Reading the interface of a minibinder for a Streptomyces transcriptional regulator

The starting design is a 65-residue minibinder of three helices, modelled against a helix-turn-helix transcriptional regulator from Streptomyces. Every structure and binding outcome here is a prediction, with no measurement behind it.

Target sequence: MIRSGGRGALSAPQAYALGHRLREVREEQGLTRGQAADAAALFPTWISQIEGGEIHDLETVRAYARALGARVTGPRVMGARTARVRRP

Starting design: MLALEYAQRRLRTSGLSEATVRRVLRRVIRRVDREGQGLSPDEMLARFFRDFDRAMRRAQRARNQ

The two are predicted to dock like this:
Amino acid sequence: MIRSGGRGALSAPQAYALGHRLREVREEQGLTRGQAADAAALFPTWISQIEGGEIHDLETVRAYARALGARVTGPRVMGARTARVRRP
Amino acid sequence: MLALEYAQRRLRTSGLSEATVRRVLRRVIRRVDREGQGLSPDEMLARFFRDFDRAMRRAQRARNQ
Repeated sequence: MIRSGGRGALSAPQAYALGHRLREVREEQGLTRGQAADAAALFPTWISQIEGGEIHDLETVRAYARALGARVTGPRVMGARTARVRRP
Repeated sequence: MLALEYAQRRLRTSGLSEATVRRVLRRVIRRVDREGQGLSPDEMLARFFRDFDRAMRRAQRARNQ
């Protein structure tokens, strides 16, 4: 088990904002949802649900974000200020 | 990302090529996604780990012939 580490569920506005942002990040990388699923080793249906704001489990959304962030954490997404990206 | 980390660990101990492990991983993920409609997230993950382990063992056995 990895229990939800933050215990938090995202609120509906939070899930929507994060999902929309993650879709933008994926599109900036030129990836389809299928390509992102392959790279992240996540179910394609879960990626669609995350991007649509349907997933409120913080750990699940973070897993997708981490997969995309590891691939796009260059200057564009984090600016120069991400030297200390923590386990937020 | 649990699935990806698990696949990476299995790759290091399996004797299979990275390409083979990625093909097995993709195939099992897509199958579980397709067949698991209506399952809870935990149930989908459990199905994935079971099916991925089975597929990895089959691939390892075929390699050891």

The binder's first helix touches target Ala41. Its second runs from target Asp38, across the loop bearing Ala41 and Phe43, to Pro44 and Thr45. Its third rests on target Phe43 and Trp46.

Mutated residues always belong to the binder, and their contact partners to the target. Each variant is built on the running best, initially the starting design, and its mutations carry forward only if it takes over that role.

Problem. Binder Asp33 packs on target Phe43, Pro44 and Thr45, and hydrogen-bonds to Thr45's side chain and backbone. Does histidine in place of Asp33 improve predicted recognition?

Solution. No, predicted recognition worsens greatly, and no reliable pose emerges. A small carboxylate probably suits the start of this target helix, where backbone amides need partners, better than a ring does.

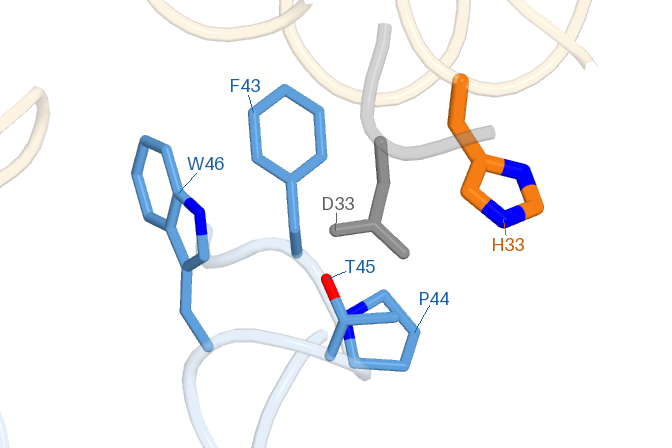
Histidine in place of Asp33 near target Phe43, Pro44 and Thr45, with the old side chain gray, the new orange and target residues blue. The close-ups each come from a single predicted structure, whose polar contacts are dashed; the discussion ignores those that don't recur across predictions.

Problem. Leu4 rests on target Ala41, and Met44 on Phe43 and Trp46. Should tyrosine in place of Leu4, with leucine in place of Met44, bind worse than the running best?

Solution. Yes, it is predicted to bind far worse, with no dependable placement. Tyrosine may crowd the site, or branched leucine may lack methionine's reach; the pair cannot be separated.

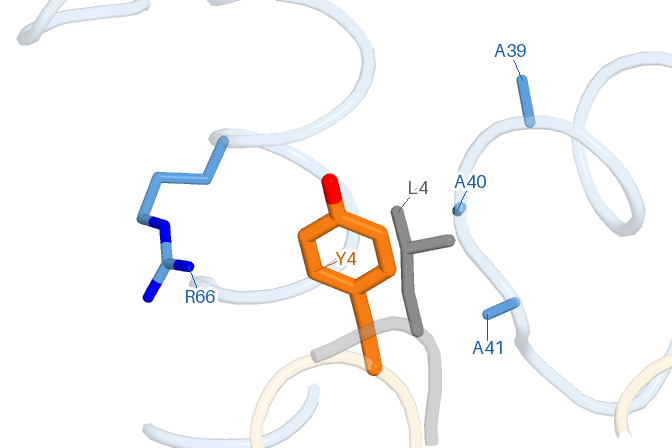
Tyrosine in place of Leu4, near target Ala39, Ala40 and Ala41.

Problem. Ile29 packs on target Ala41 and Phe43, and Pro41 on Trp46. Characterise predicted binding with serine in place of Ile29 and aspartate in place of Pro41.

Solution. Predicted binding is severely impaired, and the pose is uncertain. Both mutations put polar groups against nonpolar surface, so either could be responsible.

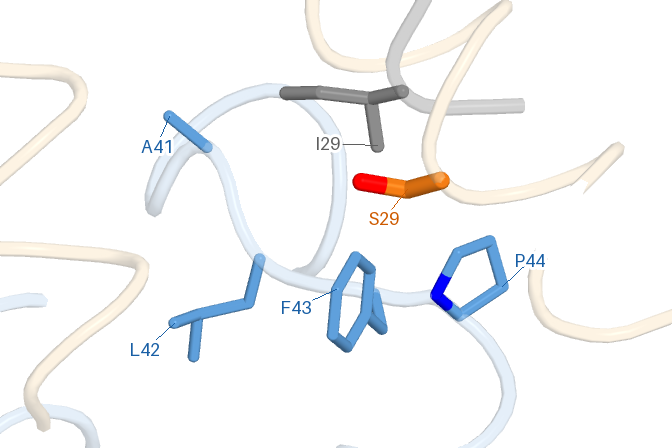
Serine in place of Ile29, near target Ala41, Leu42 and Phe43.

Problem. Arg30 forms a salt bridge with target Asp38, hydrogen-bonds to Gly34's backbone and touches Pro44; Met44 contacts Phe43 and Trp46. Does lysine in place of Arg30, with alanine in place of Met44, bind less well in the model?

Solution. Yes, far less well, with no settled pose predicted. Lysine keeps the charge but offers fewer hydrogen bonds, while alanine probably leaves the aromatic rings uncovered.

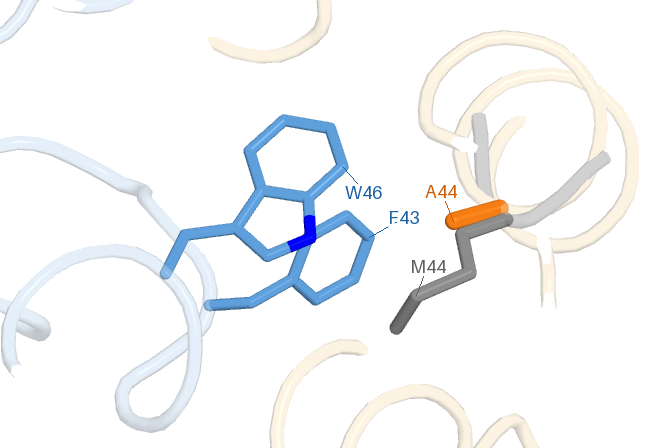
Alanine in place of Met44, laid onto the earlier pose beside target Phe43 and Trp46.

Problem. With glutamine in place of Asp33, the hydrogen-bond partner of target Thr45, does predicted binding go down?

Solution. Yes, it drops steeply, leaving no trustworthy pose. Glutamine can hydrogen-bond, but it is longer and neutral, which suggests that polarity alone is insufficient here.

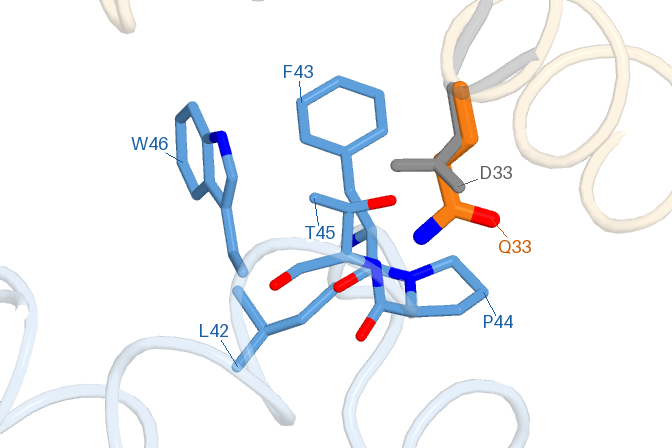
Glutamine in place of Asp33, laid onto the earlier pose beside target Phe43, Pro44 and Thr45.

Problem. Leu45 packs on target Trp46, and Phe48 grazes Phe43. Do isoleucine in place of Leu45 and tyrosine in place of Phe48 improve predicted recognition?

Solution. No, predicted recognition worsens. Both new residues keep the old contacts, so these do not explain the decline.

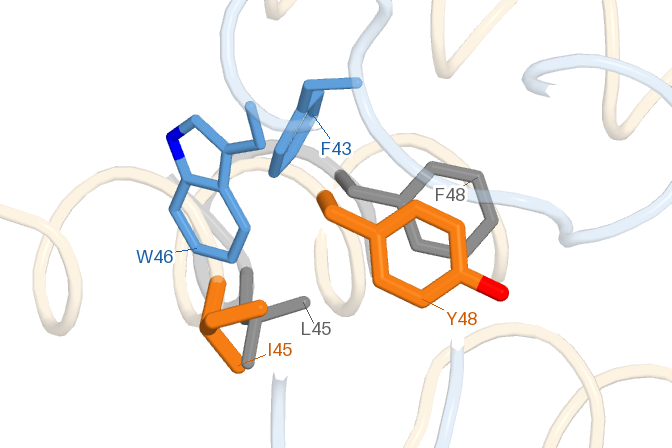
Isoleucine in place of Leu45 and tyrosine in place of Phe48, near target Phe43 and Trp46.

Problem. Ile29 lies against target Ala41 and Phe43, and Pro41 against Trp46. Should leucine in place of Ile29, with asparagine in place of Pro41, bind worse than the running best?

Solution. No, it is predicted to bind better and becomes the running best. Leu29 keeps both contacts and adds target Leu42, Asn41 packs on and hydrogen-bonds to Trp46, and binder Leu45 now reaches Phe43. Fuller coverage of the loop and the new hydrogen bond may both contribute.

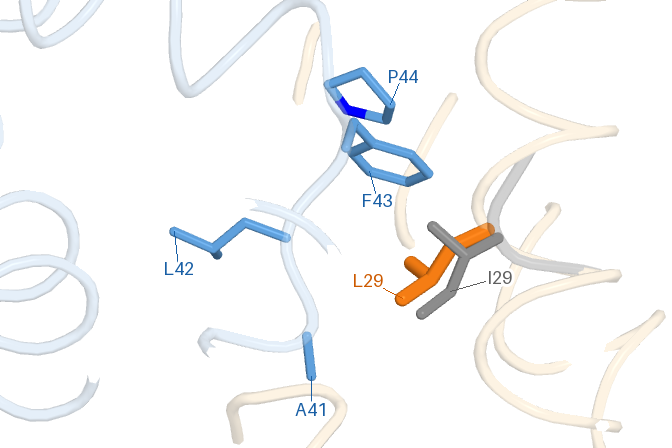
Leucine in place of Ile29, near target Ala41, Leu42 and Phe43.

Problem. Asp33 still packs on target Phe43 and Pro44 and bonds to Thr45. Characterise predicted binding with leucine in place of Asp33.

Solution. Predicted binding is badly impaired, without a reliable pose. Leucine roughly matches aspartate's shape, but its side chain cannot hydrogen-bond, so packing alone seems inadequate.

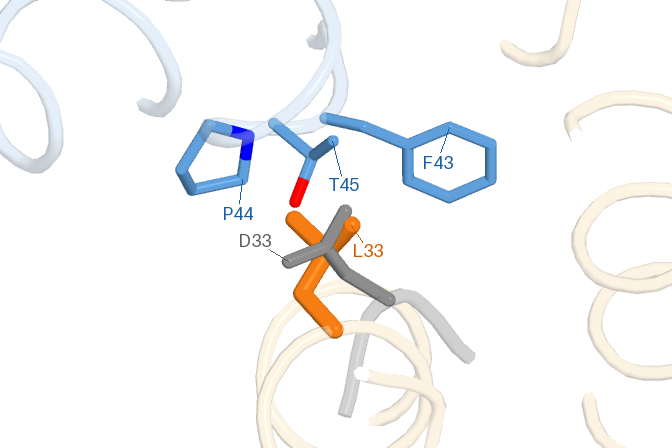
Leucine in place of Asp33, near target Phe43, Pro44 and Thr45.

Problem. Leu45 contacts target Phe43 and Trp46. Is aspartate in place of Leu45 expected to bind less well than the running best?

Solution. Yes, much less well, and the model finds no convincing placement. Burying a charge against two aromatic rings is probably costly.

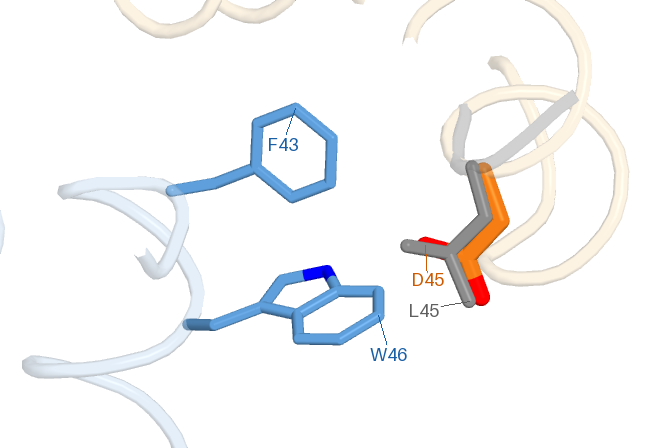
Aspartate in place of Leu45, laid onto the earlier pose beside target Phe43 and Trp46.

Problem. Leu4 touches target Ala41, while Asp51 has no lasting target contact. With glutamate in place of both Leu4 and Asp51, does predicted binding go down?

Solution. No, it goes up, and this variant becomes the running best. Glu4 still touches Ala41 and Glu51 still lacks a steady partner, so contacts leave the gain unexplained. Glutamate favors helices more than aspartate does, which might help at position 51.

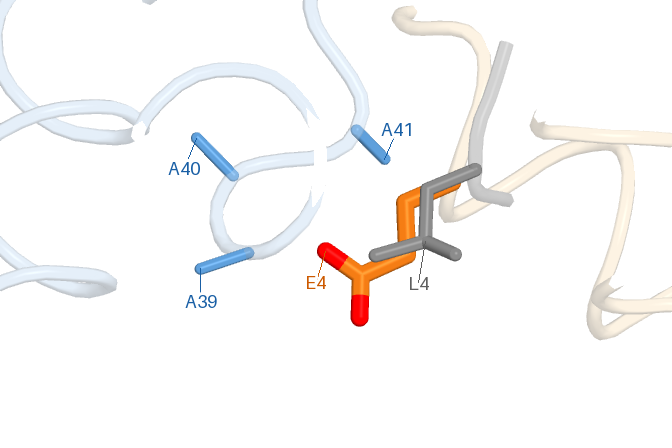
Glutamate in place of Leu4, near target Ala39, Ala40 and Ala41.

Problem. Leu45 sits against target Phe43 and Trp46. Does phenylalanine in place of Leu45 improve predicted recognition?

Solution. No, predicted recognition worsens greatly. Phe45 touches the same two residues, so no lost contact accounts for it; the ring may simply fit this space poorly.

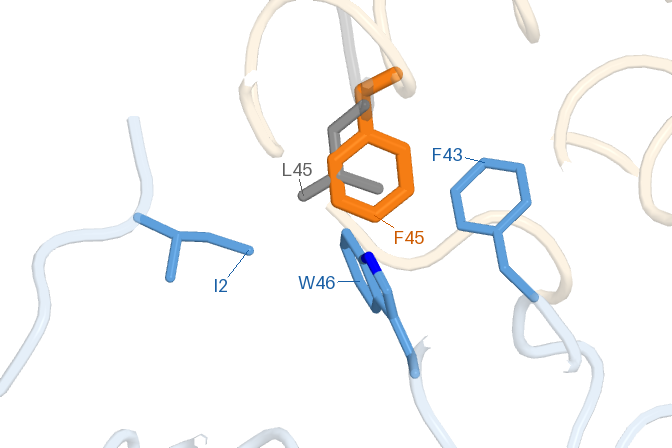
Phenylalanine in place of Leu45, near target Ile2, Phe43 and Trp46.

Problem. Arg26 packs on target Asp38 and forms a salt bridge with it. Should leucine in place of Arg26 bind worse than the running best?

Solution. No, it is predicted to bind better and becomes the running best. Leu26 packs on Asp38 and Ala41, while binder Arg22 gains hydrogen bonds to the backbone of target Asp38 and Ala39. These additions apparently outweigh the salt bridge, perhaps because exposed ion pairs contribute little.

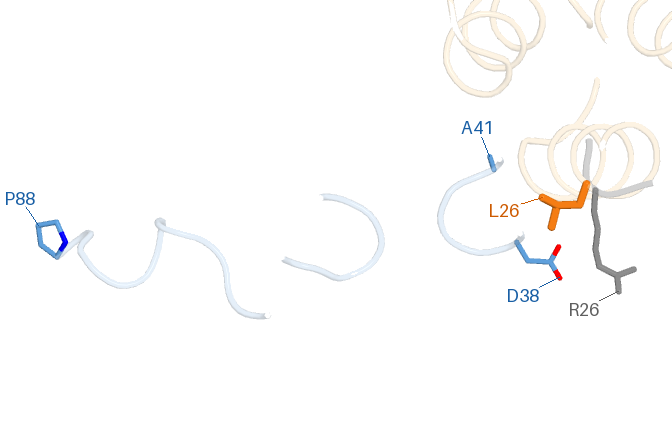
Leucine in place of Arg26, near target Asp38 and Ala41.

Problem. Asp33 retains its hydrogen bonds to target Thr45 and its packing on Phe43 and Pro44. Characterise predicted binding with proline in place of Asp33.

Solution. Predicted binding is heavily impaired, with no dependable pose. Proline cannot replace the carboxylate's hydrogen bonds and may also distort the second helix.

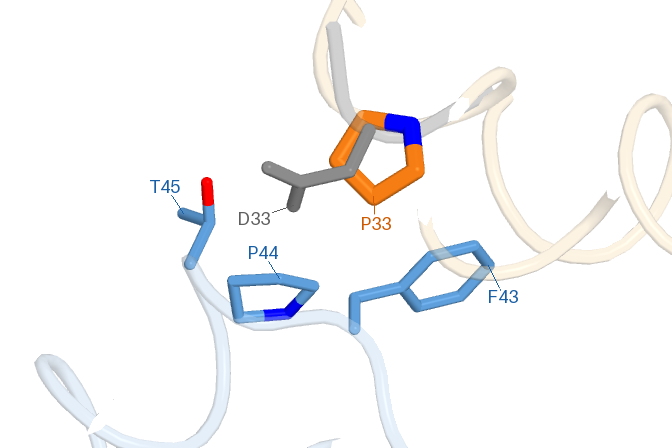
Proline in place of Asp33, laid onto the earlier pose beside target Phe43, Pro44 and Thr45.

Problem. Leu25 brushes target Ala41, and Leu29 covers Ala41, Leu42 and Phe43. Is isoleucine in place of Leu25, with phenylalanine in place of Leu29, expected to bind less well?

Solution. Yes, far less well in the model. Phe29 keeps the same partners, but Ile25 has no steady contact, binder Arg22 loses its bond to target Ala39, and binder Glu5 leaves target Glu59. The larger ring or altered branching may shift the helix.

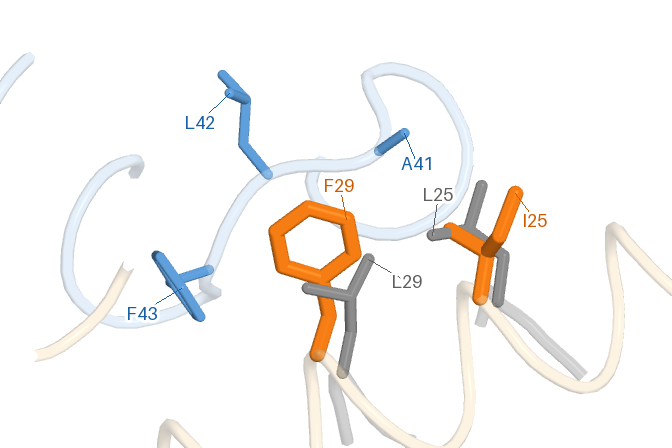
Phenylalanine in place of Leu29 and isoleucine in place of Leu25, near target Ala41, Leu42 and Phe43.

Problem. Leu2, in a loop, touches target Glu59, and Leu29 covers Ala41, Leu42 and Phe43. With alanine in place of Leu2 and glutamine in place of Leu29, does predicted binding go down?

Solution. Yes, it falls sharply, and the pose is unresolved. A polar amide on the hydrophobic loop is a plausible cause, though shortening Leu2 may also matter.

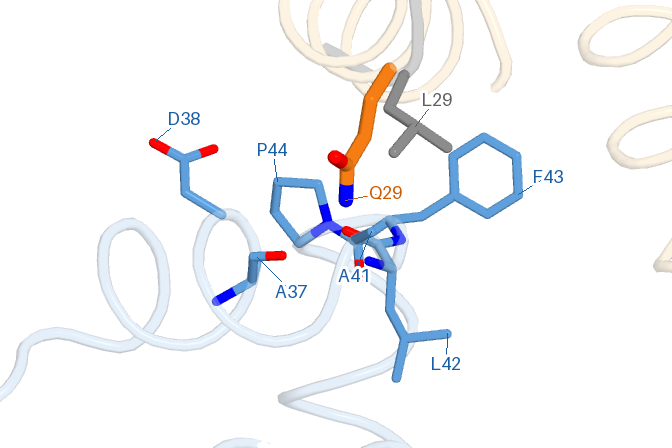
Glutamine in place of Leu29, laid onto the earlier pose beside target Ala41, Leu42 and Phe43.

Problem. Glu5 lies near the like-charged target Glu59, and Leu26 packs on Asp38 and Ala41. Do lysine in place of Glu5 and tyrosine in place of Leu26 improve predicted recognition?

Solution. No, predicted recognition worsens greatly. Lys5 finds no steady partner, and Tyr26 only skims Asp38. Binder Arg22 loses both backbone bonds, and Leu29 loses target Leu42. Tyrosine's bulk may unseat the helix, although neither mutation is tested alone.

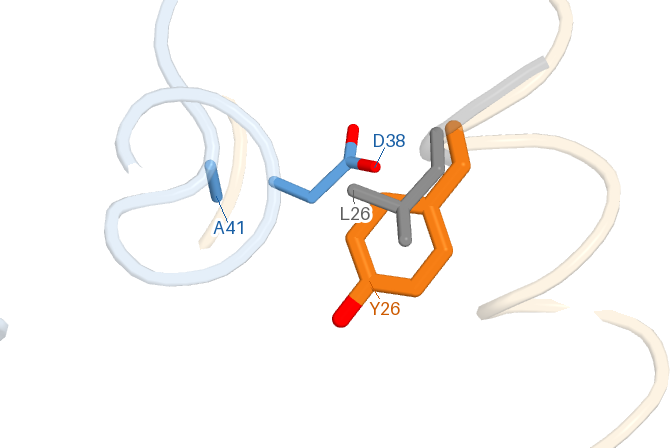
Tyrosine in place of Leu26, near target Asp38 and Ala41.

Problem. Asp33 bonds to target Thr45, while Asn41 packs on Trp46 and now hydrogen-bonds to both Trp46 and Gln49. Should leucine in place of Asp33, with aspartate in place of Asn41, bind worse than the running best?

Solution. Yes, it is predicted to bind far worse, with no credible pose. Leu33 alone was enough to disrupt an earlier design, so this says little about Asp41.

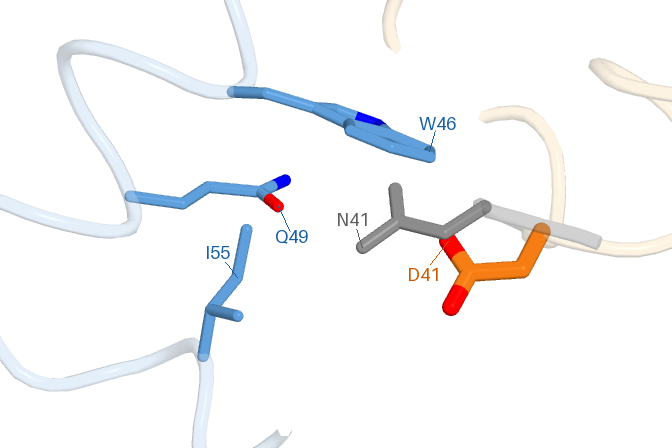
Aspartate in place of Asn41, laid onto the earlier pose beside target Trp46 and Gln49.

Problem. Leu2 contacts target Glu59, and Arg30 forms a salt bridge with Asp38. Characterise predicted binding with tyrosine in place of Leu2 and asparagine in place of Arg30.

Solution. Predicted binding is severely impaired. Tyr2 only grazes target Asp57 and Thr60, Asn30 hydrogen-bonds to Asp38, and binder Leu29 loses target Leu42. A neutral hydrogen bond may be a poor substitute for the salt bridge, but Tyr2 could share the blame.

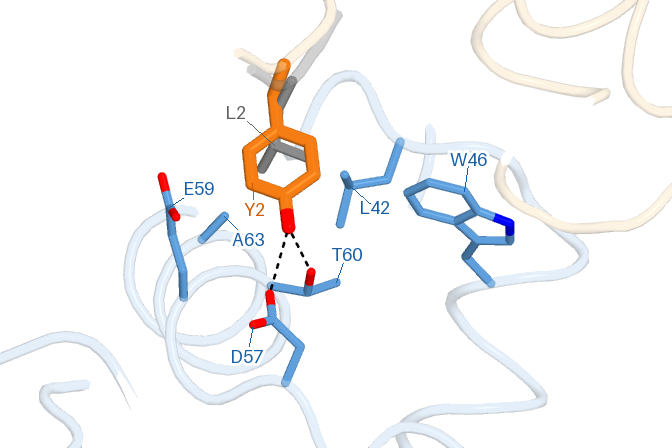
Tyrosine in place of Leu2, near target Asp57, Glu59 and Thr60.

Problem. Arg30 pairs with target Asp38, and Met44 packs on Phe43. Is leucine in place of Arg30, with alanine in place of Met44, expected to bind less well?

Solution. Yes, much less well, and no firm pose is predicted. The variant removes both a charge partner and nonpolar bulk, and either loss could be decisive.

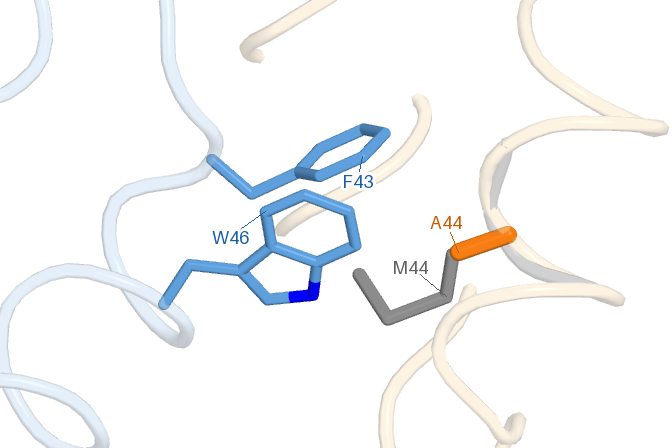
Alanine in place of Met44, laid onto the earlier pose beside target Phe43 and Trp46.

The best design overall carries Glu4, Leu26, Leu29, Asn41 and Glu51. It has a confidently modelled interface and is predicted to bind far better than the starting design.

Final design: MLAEEYAQRRLRTSGLSEATVRRVLLRVLRRVDREGQGLSNDEMLARFFREFDRAMRRAQRARNQ

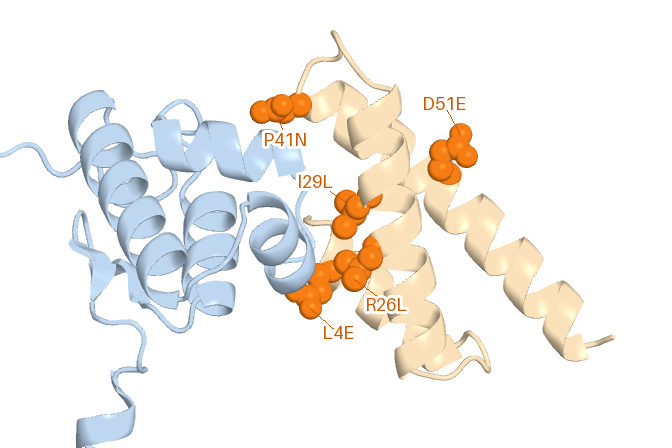
The final complex, with the target pale blue, the binder pale orange and side chains that differ from the start as orange spheres.

The predictions favor a binder that covers the target's nonpolar patch, from Ala41 through Phe43 to Trp46, with moderately sized side chains: leucine at binder positions 26, 29 and 45, supported by Val32, Met44 and Phe48. Around that patch they favor precise polar partners: Asp33 for target Thr45, Arg22 for the backbone of Asp38 and Ala39, Arg30 for Asp38's charge, and Asn41 for Trp46 and Gln49.

The clearest things to avoid, on these predictions, are replacing Asp33 and putting a charge or an aromatic ring at position 45. Rings at 26 or 29, polar residues at 29, and changes to Arg30 or Met44 also look unfavorable, though that evidence comes only from paired mutations.